# Edits to an antibody Fv against a cupin type-2 domain-containing protein

The target was a cupin type-2 domain-containing protein from Pseudomonadota.

Target sequence: MALPHAQSGEVASVRPLGAQLAGATTSAILKAGQLEVMRVVLPAGKAMREHQTQGEATVQCLEGAVEFHAGESVQLMQPGDFVHLAPRSPHALKAVKDSSVLLTICLVPG

Starting Fv, with heavy (HC) and light (LC) chains each numbered sequentially: VH: QVQLVQSGAEVKKPGASVKVSCKAFGYDFTDYYIHWVRQAPGQGLEWVGWINLKDGETNYAQKFQGRVTMTRDTSISTAYMELSRLRSDDTAVYYCARDRKGPPALDIWGQGTMVTVSS VL: DIQMTQSPSSVSASVGDRVTIACRASESISNAINWYQQRPGKAPQLLIYAADTLQSGVPSRFSGSGSGTDFTLTINSLQPEDFATYYCQQNFFDSSTFGGGTKLEIK

Computed backbone of the complex, before any changes:
């Protein structure tokens, strides 16, 4: 079930889901003309496959712990950690424990 | 030259198991994942699961959890899928396919193995 | 599980026509969609990955578009070899799902 997208000027929460994380699924917070923002939910051991986007992107760990994979590099992200990705930068995520991350994607080609 | 060659057709009775092989040629076998995808007669494609050929880690579609086992033998560049407790609706062509590096996609497919389950 | 709804289930068209095939994902998958062509009796072949990138050797009359939940495959100026069944596939997470397929038949 898709959640309603946030409208312009509407406050949306990206706080940790906490106890609600176990039942949650990945959802879009918004998709607008230039930005798409998603909460990606990853139970322990689950991965987001290697992706790349035409525009820039950011990944922020909201709760849990995820490995950030880029090329041969693997870096652990903990709550509050943030990474920027240049256009067309391949990346993947693998959850070490139940996690959610905020993925922000620029839809304008770079 | 890059190709996946699968074992031949199988006819099985309900309750039996089948093991399909998929031999890789022309590339570094363990650098890739292998997916298994099936197609019942007249139907669409159905993802069964994948195996990471480097470490043997697997991931199965929930529908097959508990009945499918994917393995590999790196010494002969061969992946295997075994499906147990067969029933008539398991009748399908079973494909192996290589997952490309970079953005994931199934870029090389085997020729398919017909598995027929009938009394 | 991410459901992929593919439409139409079949389409009849003539050589030279333009055809558009749609897939909708039940949740947002960014650009993590692939398109495959399957001719009768043959294994599928990859056409497009990452929503809009043509696989090597695929003619430029094929194009893909979309992001998020809504995706399309477009075939411009159909050729006789394009009459086949087409499948979309999501690959956002480590599990995958295919759409139900679109059979493209010659009119």
């Amino acid at each position: 079930m898709a959640l309603p997208h946030a409208q312009s000027g509407e406050v949306a929460s990206v706080r940790p889901l906490g106890a609600q994380l176990a039942g949650a699924t990945t959802s879009a917070i918004l998709k607008a003309g230039q930005l798409e923002v998603m909460r990606v939910v990853l139970p322990a051991g689950k991965a987001m496959r290697e992706h790349q986007t035409q525009g820039e992107a950011t990944v922020q760990c909201l709760e849990g712990a995820v490995e950030f994979h880029a090329g041969e590099s693997v870096q652990l992200m903990q709550p509050g950690d943030f990474v920027h990705l240049a256009p067309r930068s391949p990346h993947a995520l693998k959850a070490v424990k139940d996690s959610s991350v905020l993925l922000t994607i620029c839809l304008v080609p770079g | 030259q890059v190709q996946l060659v699968q074992s031949g057709a199988e006819v099985k009775k309900p309750g039996a198991s089948v093991k399909v092989s998929c031999k890789a040629f022309g590339y570094d076998f363990t650098d890739y994942y292998i997916h298994w995808v099936r197609q019942a007669p007249g139907q669409g494609l159905e993802w069964v699961g994948w195996i990471n050929l480097k470490d043997g880690e697997t991931n199965y579609a929930q529908k097959f959890q508990g009945r499918v086992t994917m393995t590999r033998d790196t010494s002969i560049s061969t992946a295997y899928m075994e499906l147990s407790r067969l029933r008539s609706d398991d009748t399908a062509v079973y494909y192996c396919a290589r997952d490309r590096k970079g953005p994931p996609a199934l870029d090389i497919w085997g020729q398919g193995t017909m598995v027929t389950v009938s009394s | 599980d991410i459901q992929m709804t593919q439409s139409p289930s079949s389409v009849s068209a003539s050589v030279g026509d333009r055809v558009t095939i749609a897939c909708r994902a039940s949740e947002s998958i960014s650009n993590a969609i692939n398109w495959y062509q399957q001719r009768p009796g043959k294994a599928p072949q990859l056409l497009i990955y990452a929503a809009d990138t043509l696989q090597s050797g695929v003619p430029s009359r094929f194009s893909g578009s979309g992001s998020g939940t809504d995706f399309t495959l477009t075939i411009n100026s159909l050729q006789p070899e394009d009459f086949a069944t087409y499948y979309c596939q999501q690959n956002f997470f480590d599990s995958s799902t295919f759409g139900g397929g679109t059979k493209l038949e010659i009119k």

The structures and binding effects described here, however plausible, were computed rather than measured.

1. With LC F93V, in CDR-L3, predicted binding to the target dropped. The phenylalanine had packed against target T26, V40, L42 and K46, whereas valine reached only L42 and M48. Next door, LC F92 lost its backbone hydrogen bond to target R49, and LC D94 its packing on target A47. A small branched side chain probably covered this largely nonpolar surface less well than a ring.

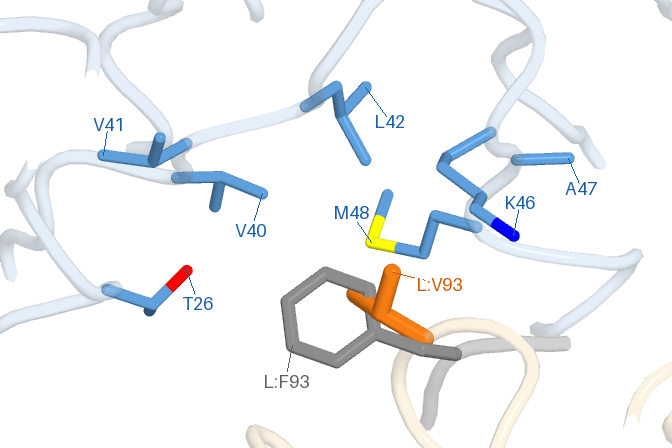
LC F93V near target T26, V40, L42, K46 and M48, with the old side chain gray, the new one orange and target residues blue. Each close-up shows one of several predicted models, with close polar atoms joined by dashes; the text goes by what most predictions agree on, which may be fewer bonds.

2. The LC F92T candidate performed worse in prediction than the starting design. Threonine kept the backbone hydrogen bond to target R49 and the contact with M48, but gave up M38 and V40. New contacts elsewhere, including HC W50 on target R49, apparently did not make up for the lost hydrophobic packing.

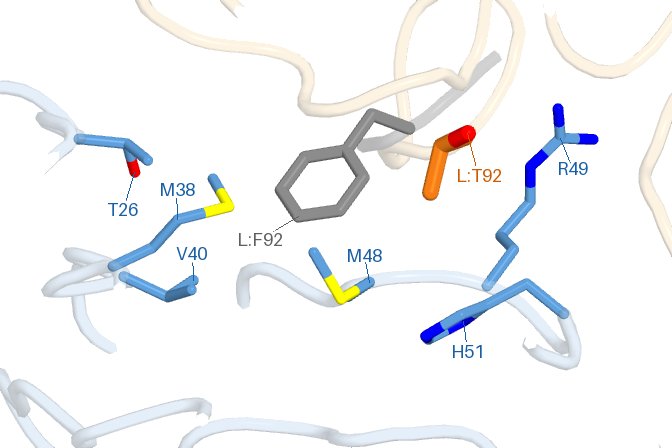
LC F92T with target M38, V40, M48 and R49.

3. LC D94F gave a weaker predicted binder than the starting design. The aspartate had hydrogen-bonded to the backbone of target A47; phenylalanine instead lay against target V40, L42, A47 and M48. The pose shifted, and LC F92 lost its hold on target V40, M48 and the R49 backbone. The added ring may have competed for a surface that CDR-L3 already occupied.

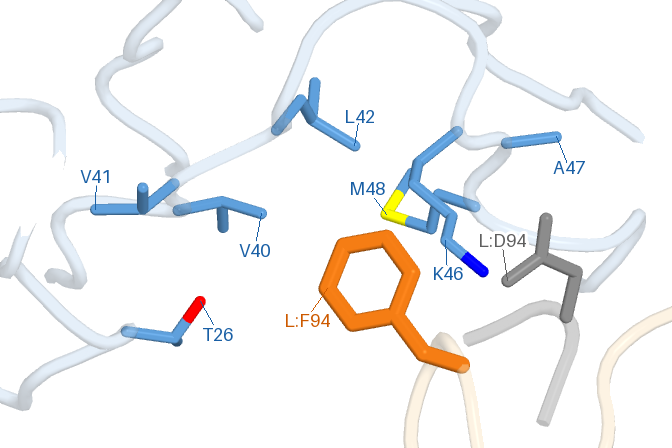
LC D94F with target V40, L42, A47 and M48.

4. Carrying LC S28I, in CDR-L1, the Fv was predicted to bind much like the starting design. Isoleucine retained the serine's contact with target M38 and extended to S27 and A28. The wider contact brought no clear benefit, and the edit was not kept.

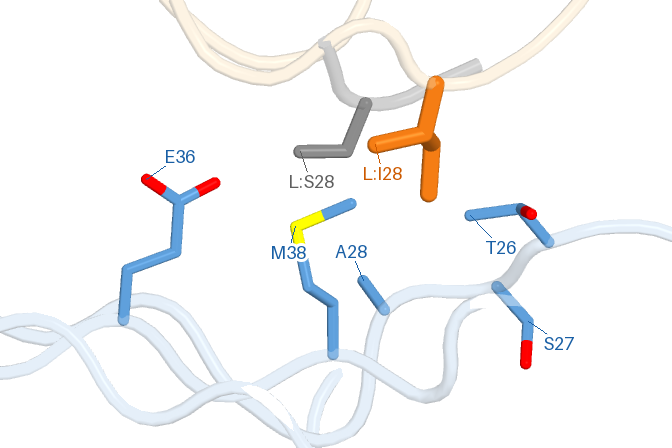
LC S28I beside target S27, A28 and M38.

5. HC D55K, in CDR-H2, improved predicted affinity for the target. The aspartate had made no consistent contact, and lysine only grazed target E72, while LC S67 gained packing on target K31. Replacing a negative charge with a positive one near a glutamate could have helped, although so light a contact left that explanation tentative. This candidate became the best design so far.

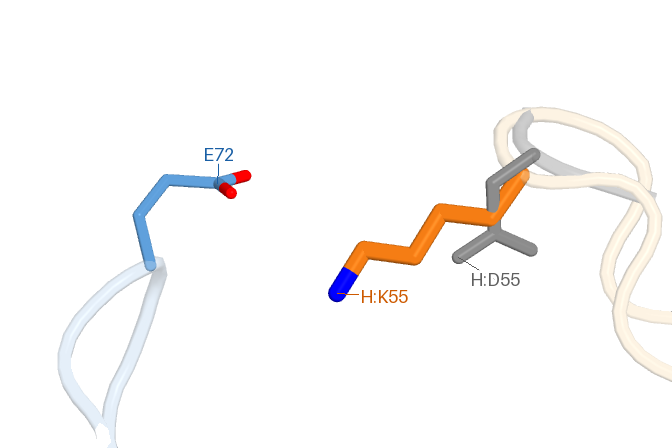
HC D55K near target E72, with the previous binder superimposed on the new pose.

6. Given HC K55R and LC F92V together, modelled binding dropped sharply. Arginine made no lasting contact where lysine had brushed target E72. Valine merely skimmed target M48 and R49, without the phenylalanine's packing or backbone hydrogen bond, and LC E27 lost its polar links to target T26 and K46. Candidate 2 made the missing ring a likely contributor, but the effects of the two edits could not be separated. Neither was retained.

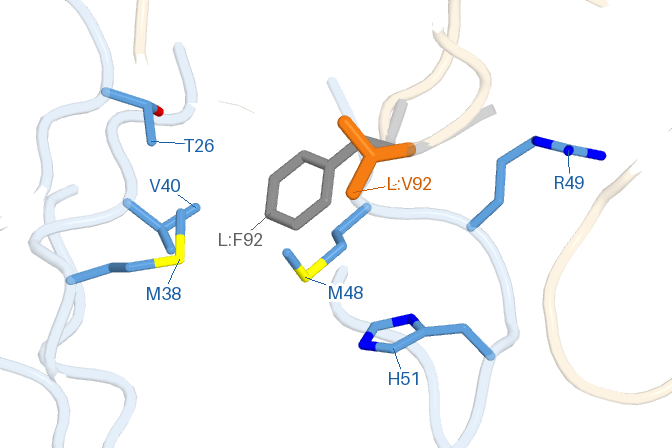
LC F92V with target M38, V40, M48 and R49.

7. Against the target, the HC G102Y form was predicted to perform better than the best design so far. The CDR-H3 glycine had only just reached target Q52. Tyrosine packed against target E50, H51, Q52 and P90 and hydrogen-bonded to E50. A broad ring with a polar hydroxyl seemed well suited to this mostly polar loop surface. The edit was carried forward with HC D55K.

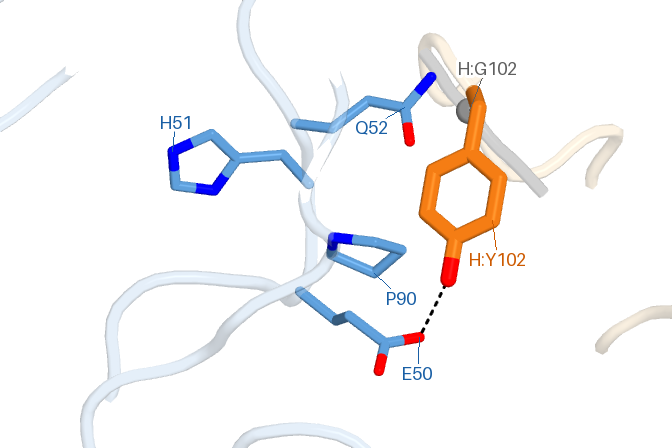
HC G102Y against target E50, H51, Q52 and P90.

8. The binder with LC F92I was a far weaker predicted hit than the best design so far. Isoleucine made only glancing contact with target M38 and M48, and both the V40 packing and the backbone hydrogen bond to R49 disappeared. Hydrophobicity alone thus appeared insufficient; the reach and flat shape of phenylalanine probably mattered too.

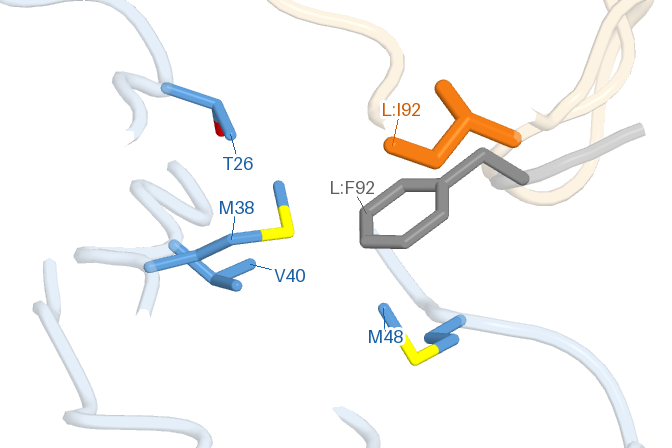
LC F92I with target M38, V40 and M48.

9. Carrying HC E57Y, in CDR-H2, the Fv was expected to bind about as well as the best design so far. The glutamate's salt bridge to target K94 was lost, and tyrosine found no stable partner. HC K55, however, formed a salt bridge with target E72, which may have offset the loss. The glutamate was retained.

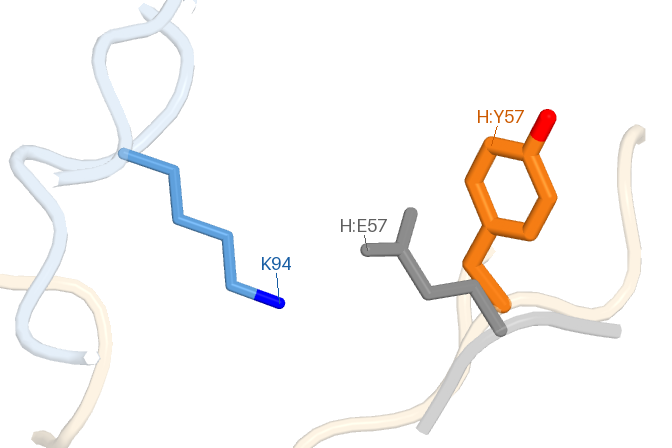
HC E57Y near target K94.

10. LC F93T weakened computed affinity relative to the best design so far. In that design the phenylalanine rested on target L42, whereas threonine lost this contact and only brushed target A47, M48 and R49. As with valine, a short branched side chain seemed a poor substitute for the ring.

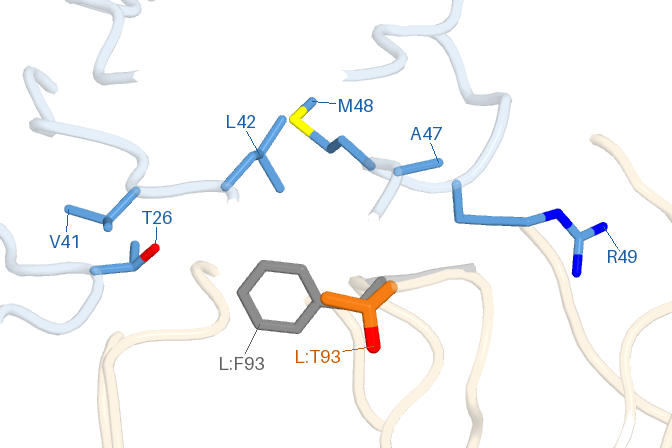
LC F93T with target L42, A47, M48 and R49.

11. With LC F92Y, predicted binding fell far below that of the best design so far. Tyrosine still lay against target M38 and M48, but lacked the V40 contact and the backbone hydrogen bond to R49. Since the edit added only a hydroxyl, the site probably could not accommodate its bulk or polarity without displacing the ring.

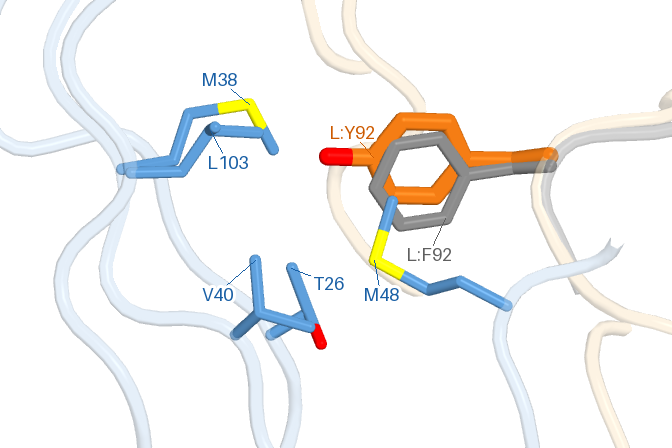
LC F92Y among target M38, V40, M48 and L103.

12. The form combining HC K55L and LC S28K performed far worse in prediction than the best design so far. In that design HC K55 hydrogen-bonded to the backbone of target G71; leucine had no regular partner. LC K28 kept the serine's packing on target T26 and S27 and added A28, but lost the backbone hydrogen bond to T26. LC S30 also came away from target M38. Either edit, or both, could have been responsible, and neither was kept.

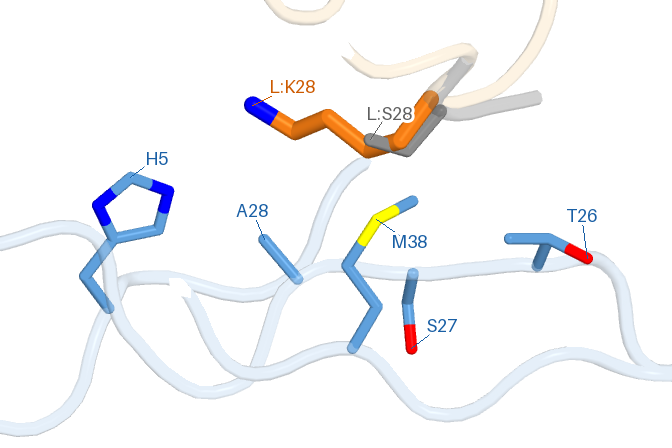
LC S28K beside target T26, S27, A28 and M38.

13. LC N91D, in CDR-L3, yielded a predicted hit comparable to the best design so far. Asparagine and aspartate alike made only marginal contact with target R49. The new negative charge formed no salt bridge with that arginine, which may explain the lack of benefit. The edit was not carried forward.

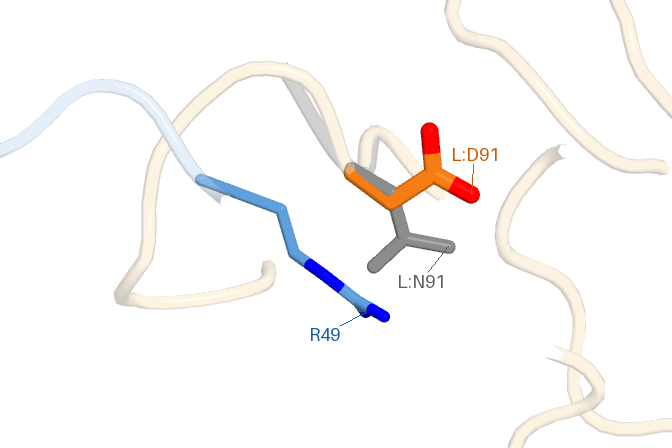
LC N91D near target R49.

14. Carrying LC F93D, the Fv was modelled to bind far worse than the best design so far. Aspartate traded the packing on target L42 for a salt bridge with target K46, and LC F92 lost its backbone hydrogen bond to target R49. The charge pair apparently could not repay the loss of the ring and the cost of placing a carboxylate beside nonpolar residues.

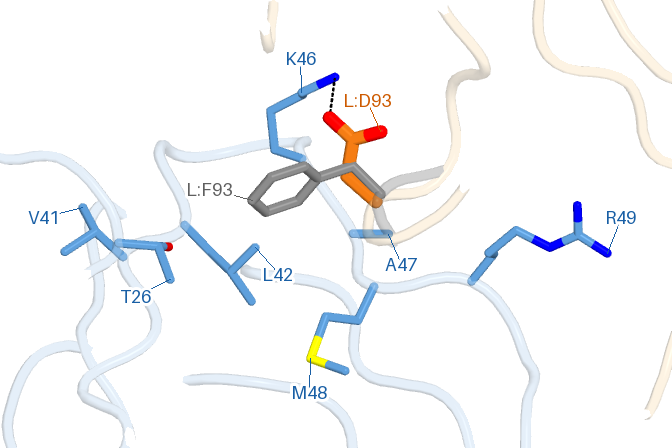
LC F93D with target L42, K46 and R49.

15. Together, LC I33L and LC N91S improved predicted affinity. Neither isoleucine nor leucine at LC 33, in CDR-L1, made sustained contact with the target, and serine at LC 91 touched target R49 as lightly as asparagine had. HC Y33 gained packing on target R49, suggesting an indirect adjustment of the loops, but the edited residues' own contacts did not explain the gain. Neither edit could be credited alone, and both entered the best design so far.

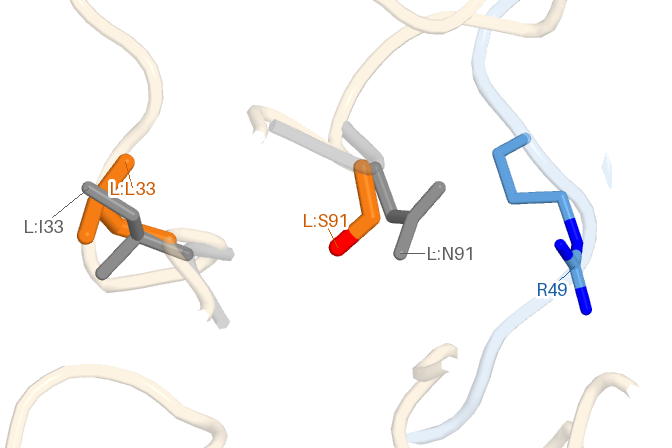
LC N91S and LC I33L with target R49.

16. Given LC S30R, in CDR-L1, computed binding stayed about level. Serine had hydrogen-bonded to target E36 and contacted M38. Arginine formed a salt bridge with target E36 and packed along E36, M38 and I105, but LC S67 lost its hydrogen bond to target K31. These changes may have cancelled out, and the serine was retained.

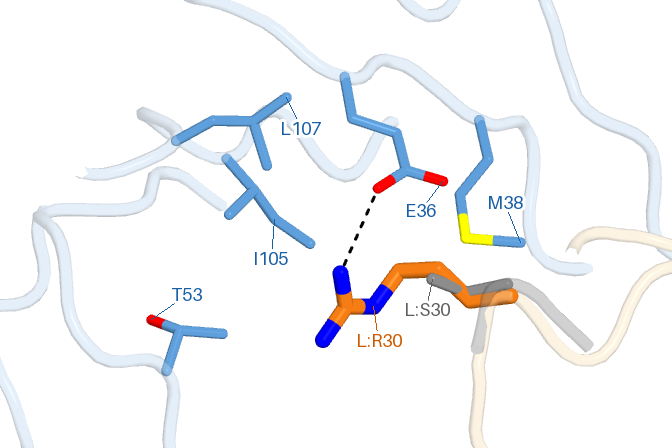
LC S30R with target E36, M38 and I105.

17. The LC F93Y form was predicted to perform on a par with the best design so far. Tyrosine preserved the packing on target L42 and added a hydrogen bond to target T26. Unlike LC 92, this position tolerated a hydroxyl, perhaps because a polar partner was within reach. The edit was not adopted.

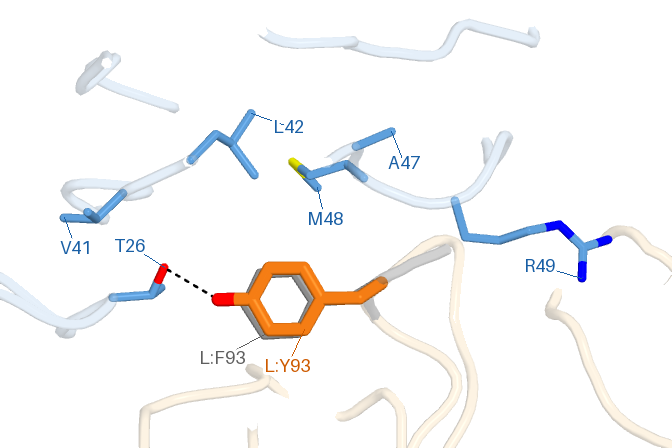
LC F93Y with target T26 and L42.

The best design overall was candidate 15, which carried HC D55K, HC G102Y, LC I33L and LC N91S. It was predicted to bind far better than the starting design, and its interface was modelled with confidence.

Final sequence: VH: QVQLVQSGAEVKKPGASVKVSCKAFGYDFTDYYIHWVRQAPGQGLEWVGWINLKKGETNYAQKFQGRVTMTRDTSISTAYMELSRLRSDDTAVYYCARDRKYPPALDIWGQGTMVTVSS VL: DIQMTQSPSSVSASVGDRVTIACRASESISNALNWYQQRPGKAPQLLIYAADTLQSGVPSRFSGSGSGTDFTLTINSLQPEDFATYYCQQSFFDSSTFGGGTKLEIK

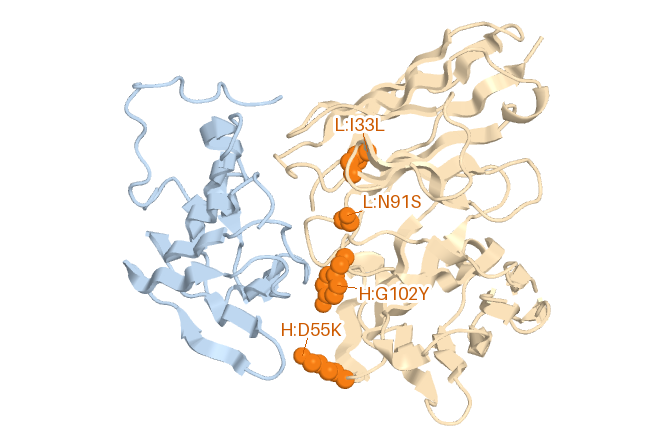
The whole final complex, with the target pale blue, the binder pale orange and the side chains that differ from the start shown as orange spheres.

The predictions favored a binder anchored by CDR-L3 on the target's nonpolar strand surface. LC 92 did best as phenylalanine, packed against target M38, V40 and M48 and bonded backbone to backbone with R49; every replacement lost the V40 contact. LC 93 called for an aromatic ring on target L42, either phenylalanine or tyrosine. At LC 94, aspartate paired with the backbone of target A47 was preferred to another ring.

Along the neighboring target loops, the predictions favored tyrosine at HC 102, covering target E50, H51, Q52 and P90. Target R49 was held by a salt bridge from HC D99 and packing from HC Y33 and HC P104, although these positions were never varied. Lysine was preferred to aspartate at HC 55, despite having no firm contact in the final model, and LC L33 and LC S91 were favored as a pair. Hydrogen bonds completed the interface, from LC E27 and LC S28 to target T26, LC S30 to target E36, and framework residues LC S67 and LC T69 to target K31 and A2, respectively.

The predictions argued against replacing LC F92, even with tyrosine, against small branched or acidic side chains at LC 93, and against combining HC K55L with LC S28K. Extra packing or a new salt bridge did not reliably improve predicted binding, and designs that disrupted the backbone hydrogen bonds to target T26, A47 or R49 consistently fared worse.